User: The target is an HPt domain-containing protein from Pseudomonadota.

Target sequence: MIDWKRVEELRTEIGSDGFAEVADMFLEEAEVAVLALTNATRADEVEAQLHSLKGSALNLGLTDLAGICQAGERLAAAGSSIDPTGIATIYQASRARLLAGIATGSAA

Starting binder: NIQDAMTPERRRELLDLFRILLRRGRSEYVSKAIKYARPYIADPDAFLEQARALAAGDDDAIERIRRRQ

The predicted pose of the binder on its target:
Amino acid sequence: MIDWKRVEELRTEIGSDGFAEVADMFLEEAEVAVLALTNATRADEVEAQLHSLKGSALNLGLTDLAGICQAGERLAAAGSSIDPTGIATIYQASRARLLAGIATGSAA
Amino acid sequence: NIQDAMTPERRRELLDLFRILLRRGRSEYVSKAIKYARPYIADPDAFLEQARALAAGDDDAIERIRRRQ
Repeated sequence: MIDWKRVEELRTEIGSDGFAEVADMFLEEAEVAVLALTNATRADEVEAQLHSLKGSALNLGLTDLAGICQAGERLAAAGSSIDPTGIATIYQASRARLLAGIATGSAA
Repeated sequence: NIQDAMTPERRRELLDLFRILLRRGRSEYVSKAIKYARPYIADPDAFLEQARALAAGDDDAIERIRRRQ
């Protein structure tokens, strides 16, 4: 699920001309964090990457991704294992929905 | 609502935005975002300095990972 009100707020902050580029920057940062999660072995590293990924997700209105990151932060803080593959799956689905909505909603 | 009152989550959102823009060399977007975010920021120069420090910390972390390989 995408919070399109947040997406519009980001567009106002940056300006319509720069919005797509800045959204892509956040998506690239999120993708790096997802990759780092799949390689992480320590709980504090996992927690830090989930915290970073949650921040990117919130900026882009990716509420499903932000929610699973927050749950993962809690698991990592409690010393429990997290599911990086599940998070990567939600990231890819969220990315696809955001990009499709931007392409459809923006009169490029 | 337009005062310098910022939840920790809002502050993080803005810092992440500025951090990425600075790391990517897109300071023109930082200038736009500061205008919009000014009701939430009492001292834009201090805020930018924090964002630059965070961006620099990311670069250091990335280099450490590369060197460990």

All structures and effects discussed here are a model's predictions, plausible but unverified by measurement.

Are the binder mutations R10I, L17I and R26S bad news for binding?

Model: Yes, very bad news in the prediction, and no reliable pose emerges. In the starting design, our baseline, R10 forms salt bridges with target E9 and E13, R26 pairs with target E21, and L17 rests against target L10, I14 and F26. Losing the charges or reshaping the leucine could be responsible.

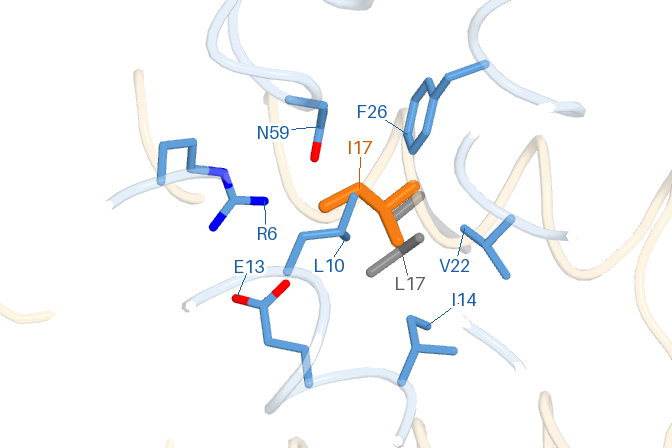
L17I overlaid on the baseline pose near target L10, I14 and F26, with the old side chain gray, the new orange and target residues blue. These views use one predicted model apiece and draw its polar contacts as dashes; a bond that most other predictions lack is treated as absent in the text.

User: Is the R12D, I20V, Y36A variant expected to keep, gain or lose binding?

Model: Likely to keep it. V20 covers target M25, F26 and E29 as isoleucine does. D12 gives up arginine's hydrogen bond to target H51, and A36 retains target E13 but not E9 or T12. Those losses appear tolerable, but the baseline stays.

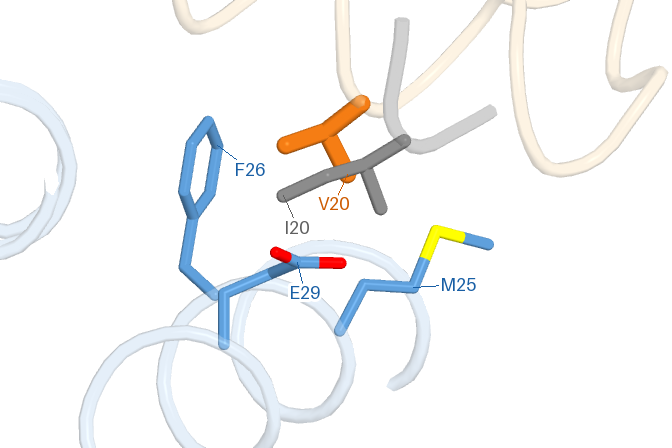
I20V beside target M25, F26 and E29.

User: Is R24Y harmful or helpful to the complex?

Model: Predicted to be very harmful, leaving the binder's placement uncertain. R24 lies against target M25 and forms salt bridges with target E28 and E29. A rigid, neutral ring probably cannot replace a flexible cation beside these acids.

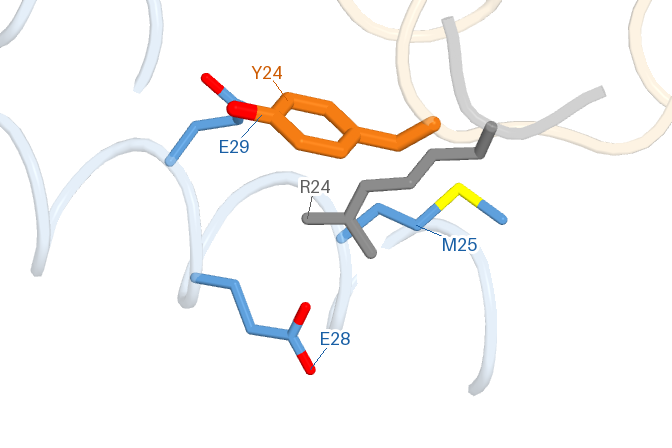
R24Y overlaid on the baseline pose, with target M25, E28 and E29.

User: Should I expect E13R, L21A and R24K to leave binding intact or change it?

Model: Expect a large change for the worse, with no dependable pose. Binder E13 contacts target L58 and N59, and L21 touches target V22. The variant reverses a charge, shrinks that hydrophobic side chain and shortens R24, so blame cannot be assigned.

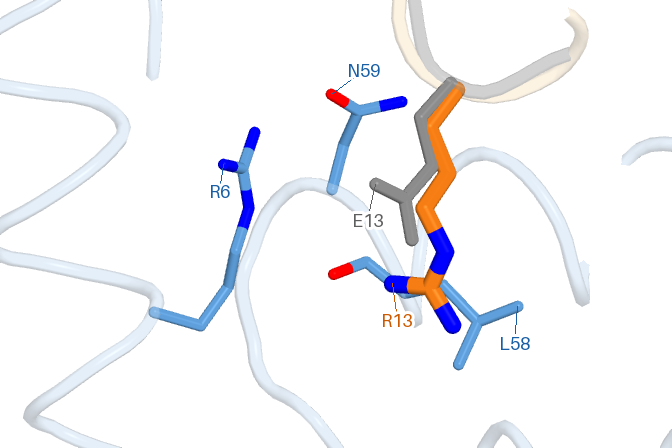
E13R overlaid on the baseline pose, with target R6, L58 and N59.

User: Is A42D bad news for binding?

Model: No, it is predicted to be neither good nor bad. Neither residue makes lasting target contact from this loop, and the mutation is not kept.

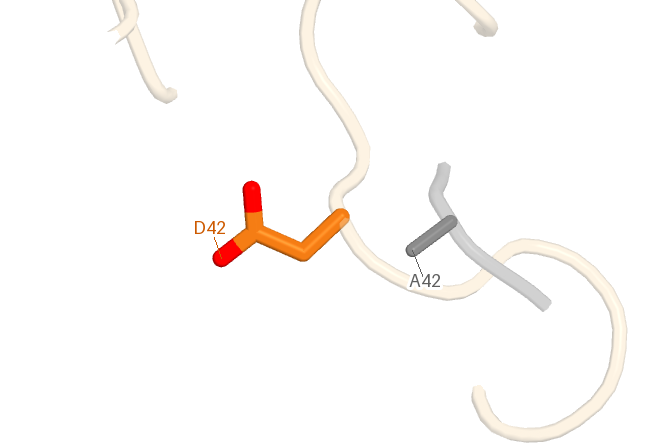
A42D, with no target residue close enough to show.

User: Does the R10H, L17H, Y36H variant keep, gain or lose binding?

Model: Likely to lose a great deal, and the model cannot place it reliably. Mostly neutral histidine plausibly fails to replace R10's salt bridges and is too polar for L17's hydrophobic surroundings. Y36's packing against target E9, T12 and E13 is also at stake.

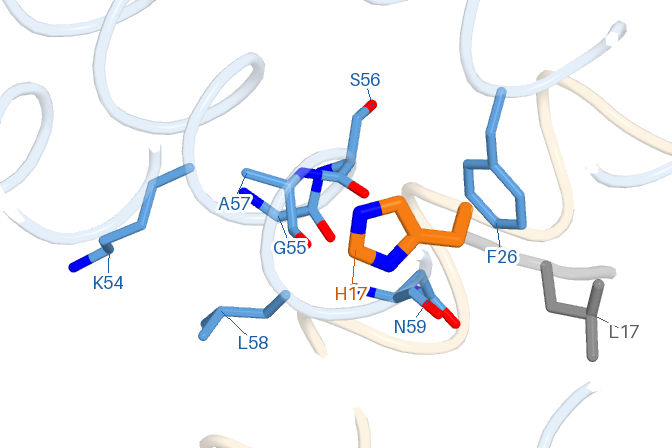
L17H overlaid on the baseline pose, near target F26, L58 and N59.

User: Is Y29L harmful or helpful?

Model: Helpful in the prediction, and it joins the baseline. On the second helix, tyrosine touches target I14, G18 and V22 and hydrogen-bonds to target E21, whereas leucine keeps only I14. Binder E13 gains a salt bridge with target R6 but approaches like-charged target E9. These contacts do not clearly explain the gain.

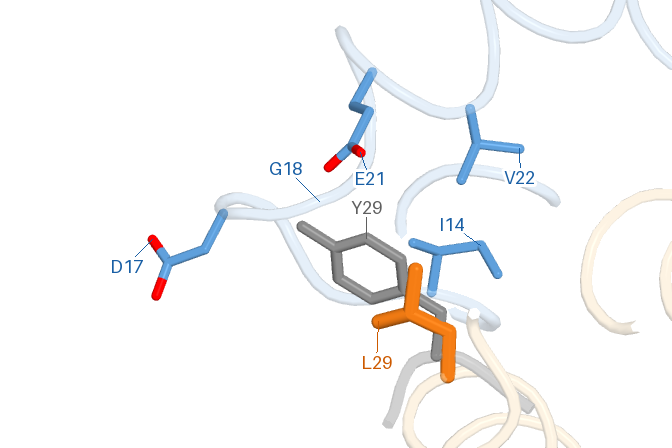
Y29L with target I14, G18, E21 and V22.

User: Should I expect E13I and L14Q to leave binding intact or change it?

Model: Expect a change for the better, and both are carried forward. I13 loses the salt bridge with target R6 but escapes target E9's like charge. It packs against target L58 and now N59, keeping the backbone hydrogen bond to N59. Binder E9 also reaches target L58. Position 14 only grazes target E13 either way.

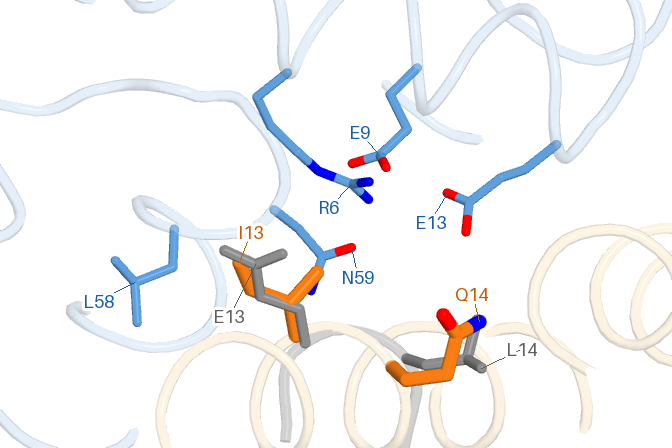
E13I and L14Q with target R6, E9, E13, L58 and N59.

User: Is R23K bad news for binding?

Model: No, it is computed to be neutral and is not adopted. Lysine forms a salt bridge with target E29, which arginine only brushes in this baseline, but binder K32 loses its hydrogen bond to target I14's backbone. The effects may cancel.

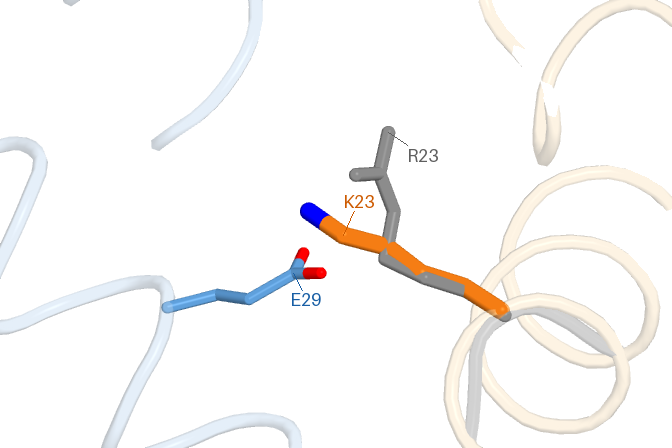
R23K beside target E29.

User: Does the I13W, L17Q, L21H variant keep, gain or lose binding?

Model: Likely to lose heavily, with no trustworthy pose. Polar side chains replace the leucines facing target L10, I14, F26 and V22, probably weakening the hydrophobic core of the interface. Tryptophan may also crowd target L58 and N59.

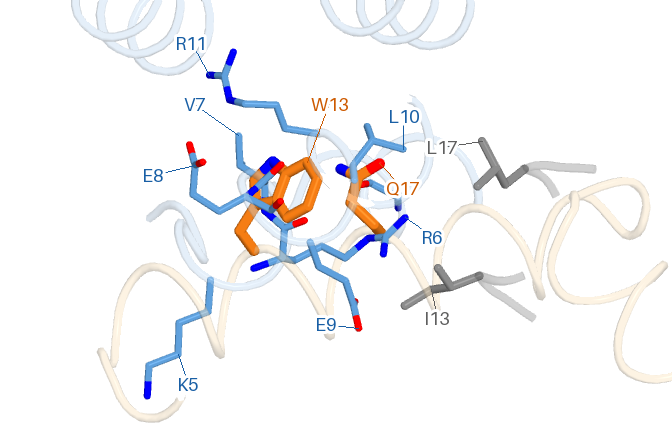
L17Q and I13W overlaid on the baseline pose, near target R6, L10 and N59.

User: Are L17I and L21I harmful or helpful?

Model: Very harmful in the model, which finds no secure placement. Both side chains stay hydrophobic, so shape seems to matter. Isoleucine branches nearer the backbone and may fit poorly against target L10, I14 and F26 from position 17, or target V22 from position 21.

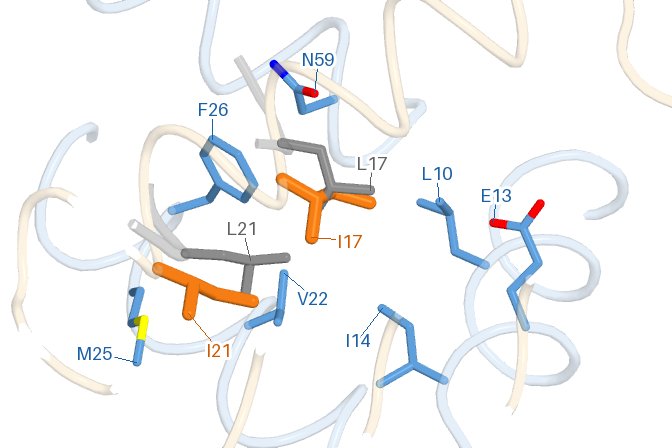
L17I and L21I with target L10, I14, V22 and F26.

User: Should I expect I13E to leave binding intact or change it?

Model: Expect a change for the worse. Glutamate keeps the contact with target L58 and the backbone hydrogen bond to target N59, but no longer packs against N59. Since Q14 remains, this reversal isolates isoleucine's benefit and suggests the site prefers a hydrocarbon to an acid.

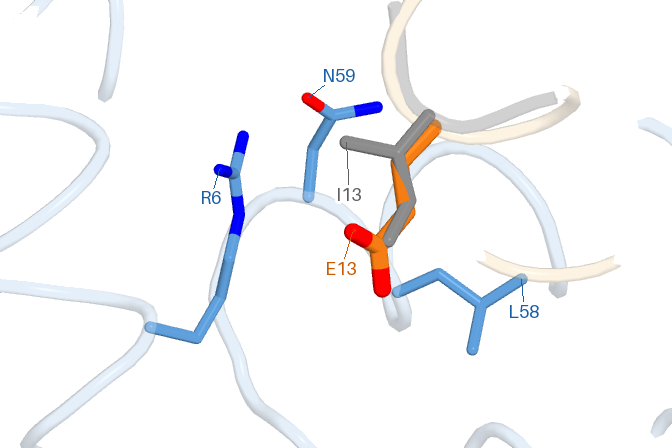
I13E with target R6, L58 and N59.

User: Are S31A, K32R and I65V bad news for binding?

Model: No, they are predicted to be good news and enter the baseline. R32 preserves lysine's packing and hydrogen bond with target I14 and adds a salt bridge to target D17. A31 makes no lasting contact, and V65 skims target H51. Binder L21 and R26 gain packing on target M25, while I13 loses some on target N59. The new salt bridge may help, but no mutation is isolated.

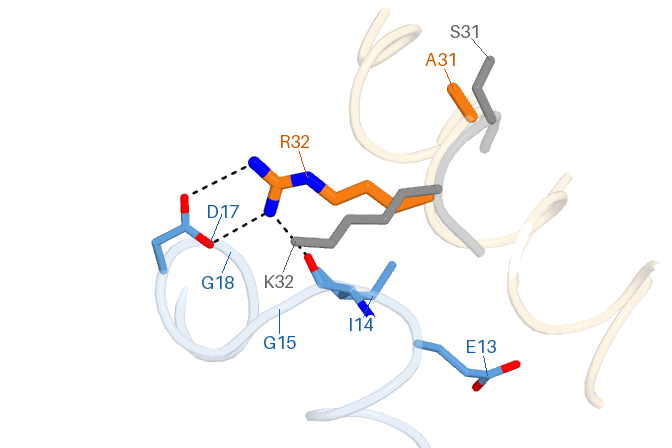
K32R and S31A with target I14 and D17.

User: Does the R12A, Y36R variant keep, gain or lose binding?

Model: Likely to lose binding. A12 abandons arginine's packing and hydrogen bonds with target H51. R36 keeps target T12 and E13 but loses tyrosine's packing and hydrogen bond with target E9. Both positions tolerated replacement earlier, so lost contacts may not be the whole explanation.

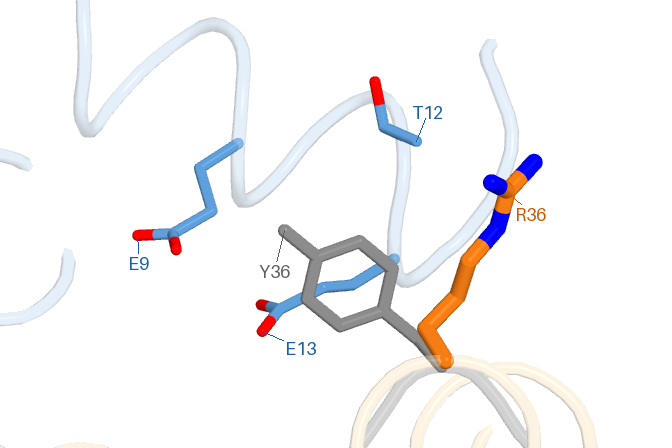
Y36R with target E9, T12 and E13.

User: Are N1P, R10Q and Y36R harmful or helpful?

Model: Harmful, by prediction. Neutral Q10 forfeits the salt bridges with target E9 and E13, and R36 again misses target E9. Position 1 has no steady contact before or after.

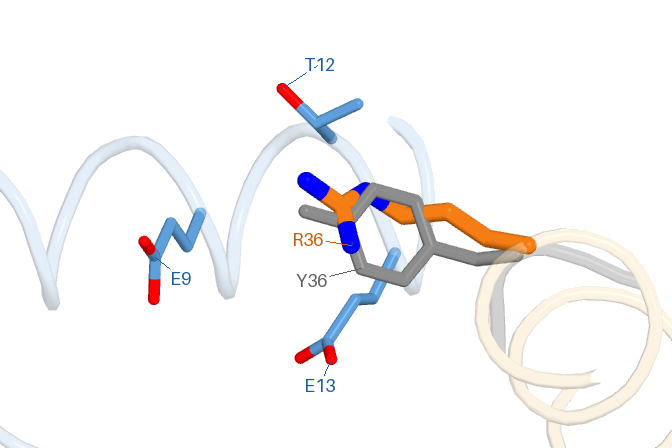
Y36R beside target E9, T12 and E13.

User: Should I expect Y36R and Q50E to leave binding intact or change it?

Model: Expect a change for the worse. Position 50 stays off the interface, making Y36R the likelier cause. Despite the nearby acids, arginine forms no salt bridge and loses target E9. Alanine was tolerated in an earlier baseline, so arginine itself may be the poor fit.

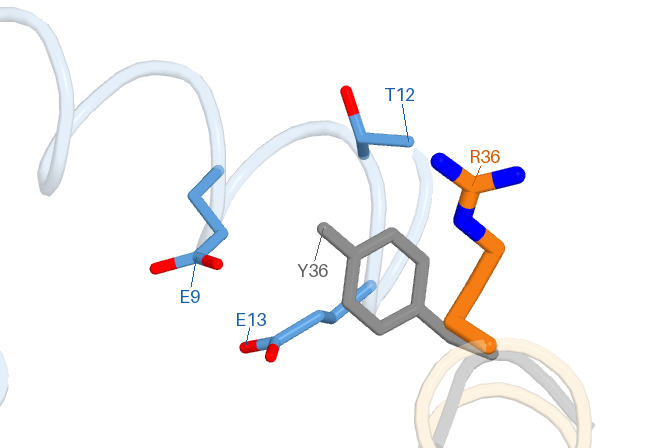
Y36R near target E9, T12 and E13.

User: Are R12E, L17N and R23Q bad news for binding?

Model: Yes, very bad news in the model, with no settled pose. R23 hardly reaches target E29, and an acid was tolerated at position 12 despite losing target H51. Suspicion therefore falls on polar asparagine replacing L17 against target L10 and F26.

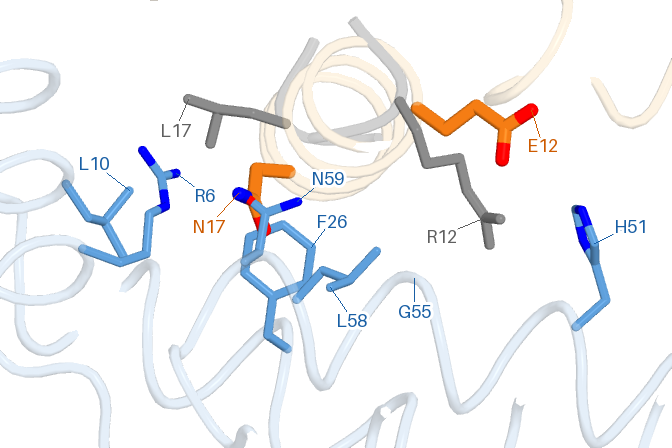
L17N and R12E overlaid on the baseline pose, with target L10, F26 and H51.

User: Does the R10Q, I20F, R32K variant keep, gain or lose binding?

Model: Likely to lose a lot. Q10 drops the salt bridges with target E9 and E13, while K32 loses target D17 and the hydrogen bond to target I14. F20 still touches target M25, F26 and E29, but its bulk may disturb neighbors: binder R19 loses target E29, and L21 loses target M25. The individual costs are unresolved.

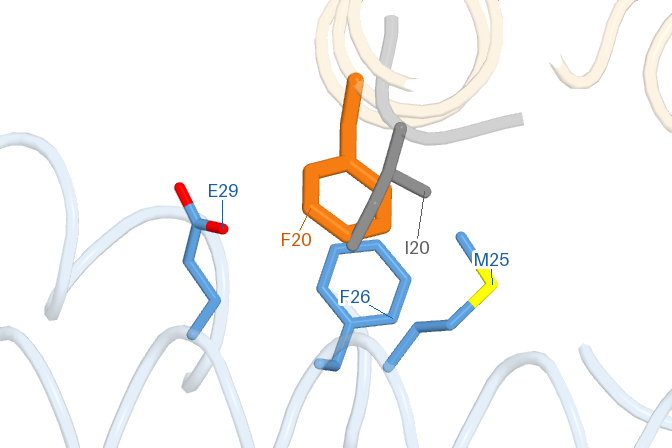
I20F with target M25, F26 and E29.

User: Which design comes out best, and what does this target want?

Model: The best carries E13I, L14Q, Y29L, S31A, K32R and I65V. It is predicted to bind far better than the start, with a confidently modelled interface.

Final binder: NIQDAMTPERRRIQLDLFRILLRRGRSELVARAIKYARPYIADPDAFLEQARALAAGDDDAIERVRRRQ

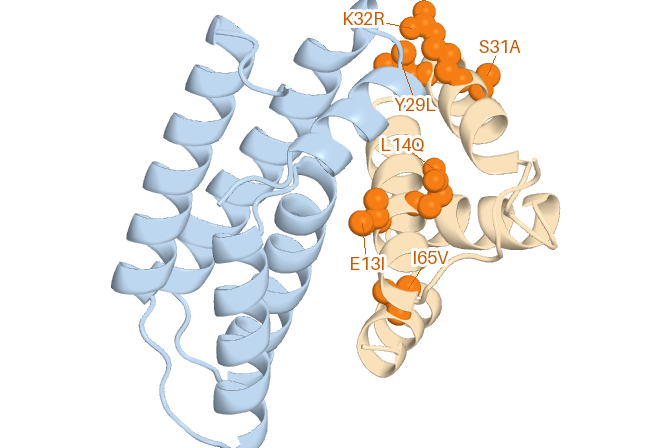
The final complex, with the target pale blue, the binder pale orange and mutated side chains as orange spheres.

The predictions favor a hydrophobic face on the binder's first helix: I13 against target L58, L17 against target L10 and F26, isoleucine or valine at 20 against target M25 and F26, and L21 against target M25. Every variant changing either leucine fares far worse, even with isoleucine, though neither is changed alone.

Around that face, they favor arginines paired with target acids: binder R10 with target E9 and E13, R24 with target E28, R26 with target E21, and R32 with target D17. The clearest evidence is for R24, while R12's contact with target H51 seems more dispensable. On the second helix, leucine is preferred to tyrosine at 29, and tyrosine suits 36.

They disfavor glutamate at 13, tyrosine at 24 and, less certainly, arginine at 36, polar residues at 17 or 21, and loss of the charge at 10.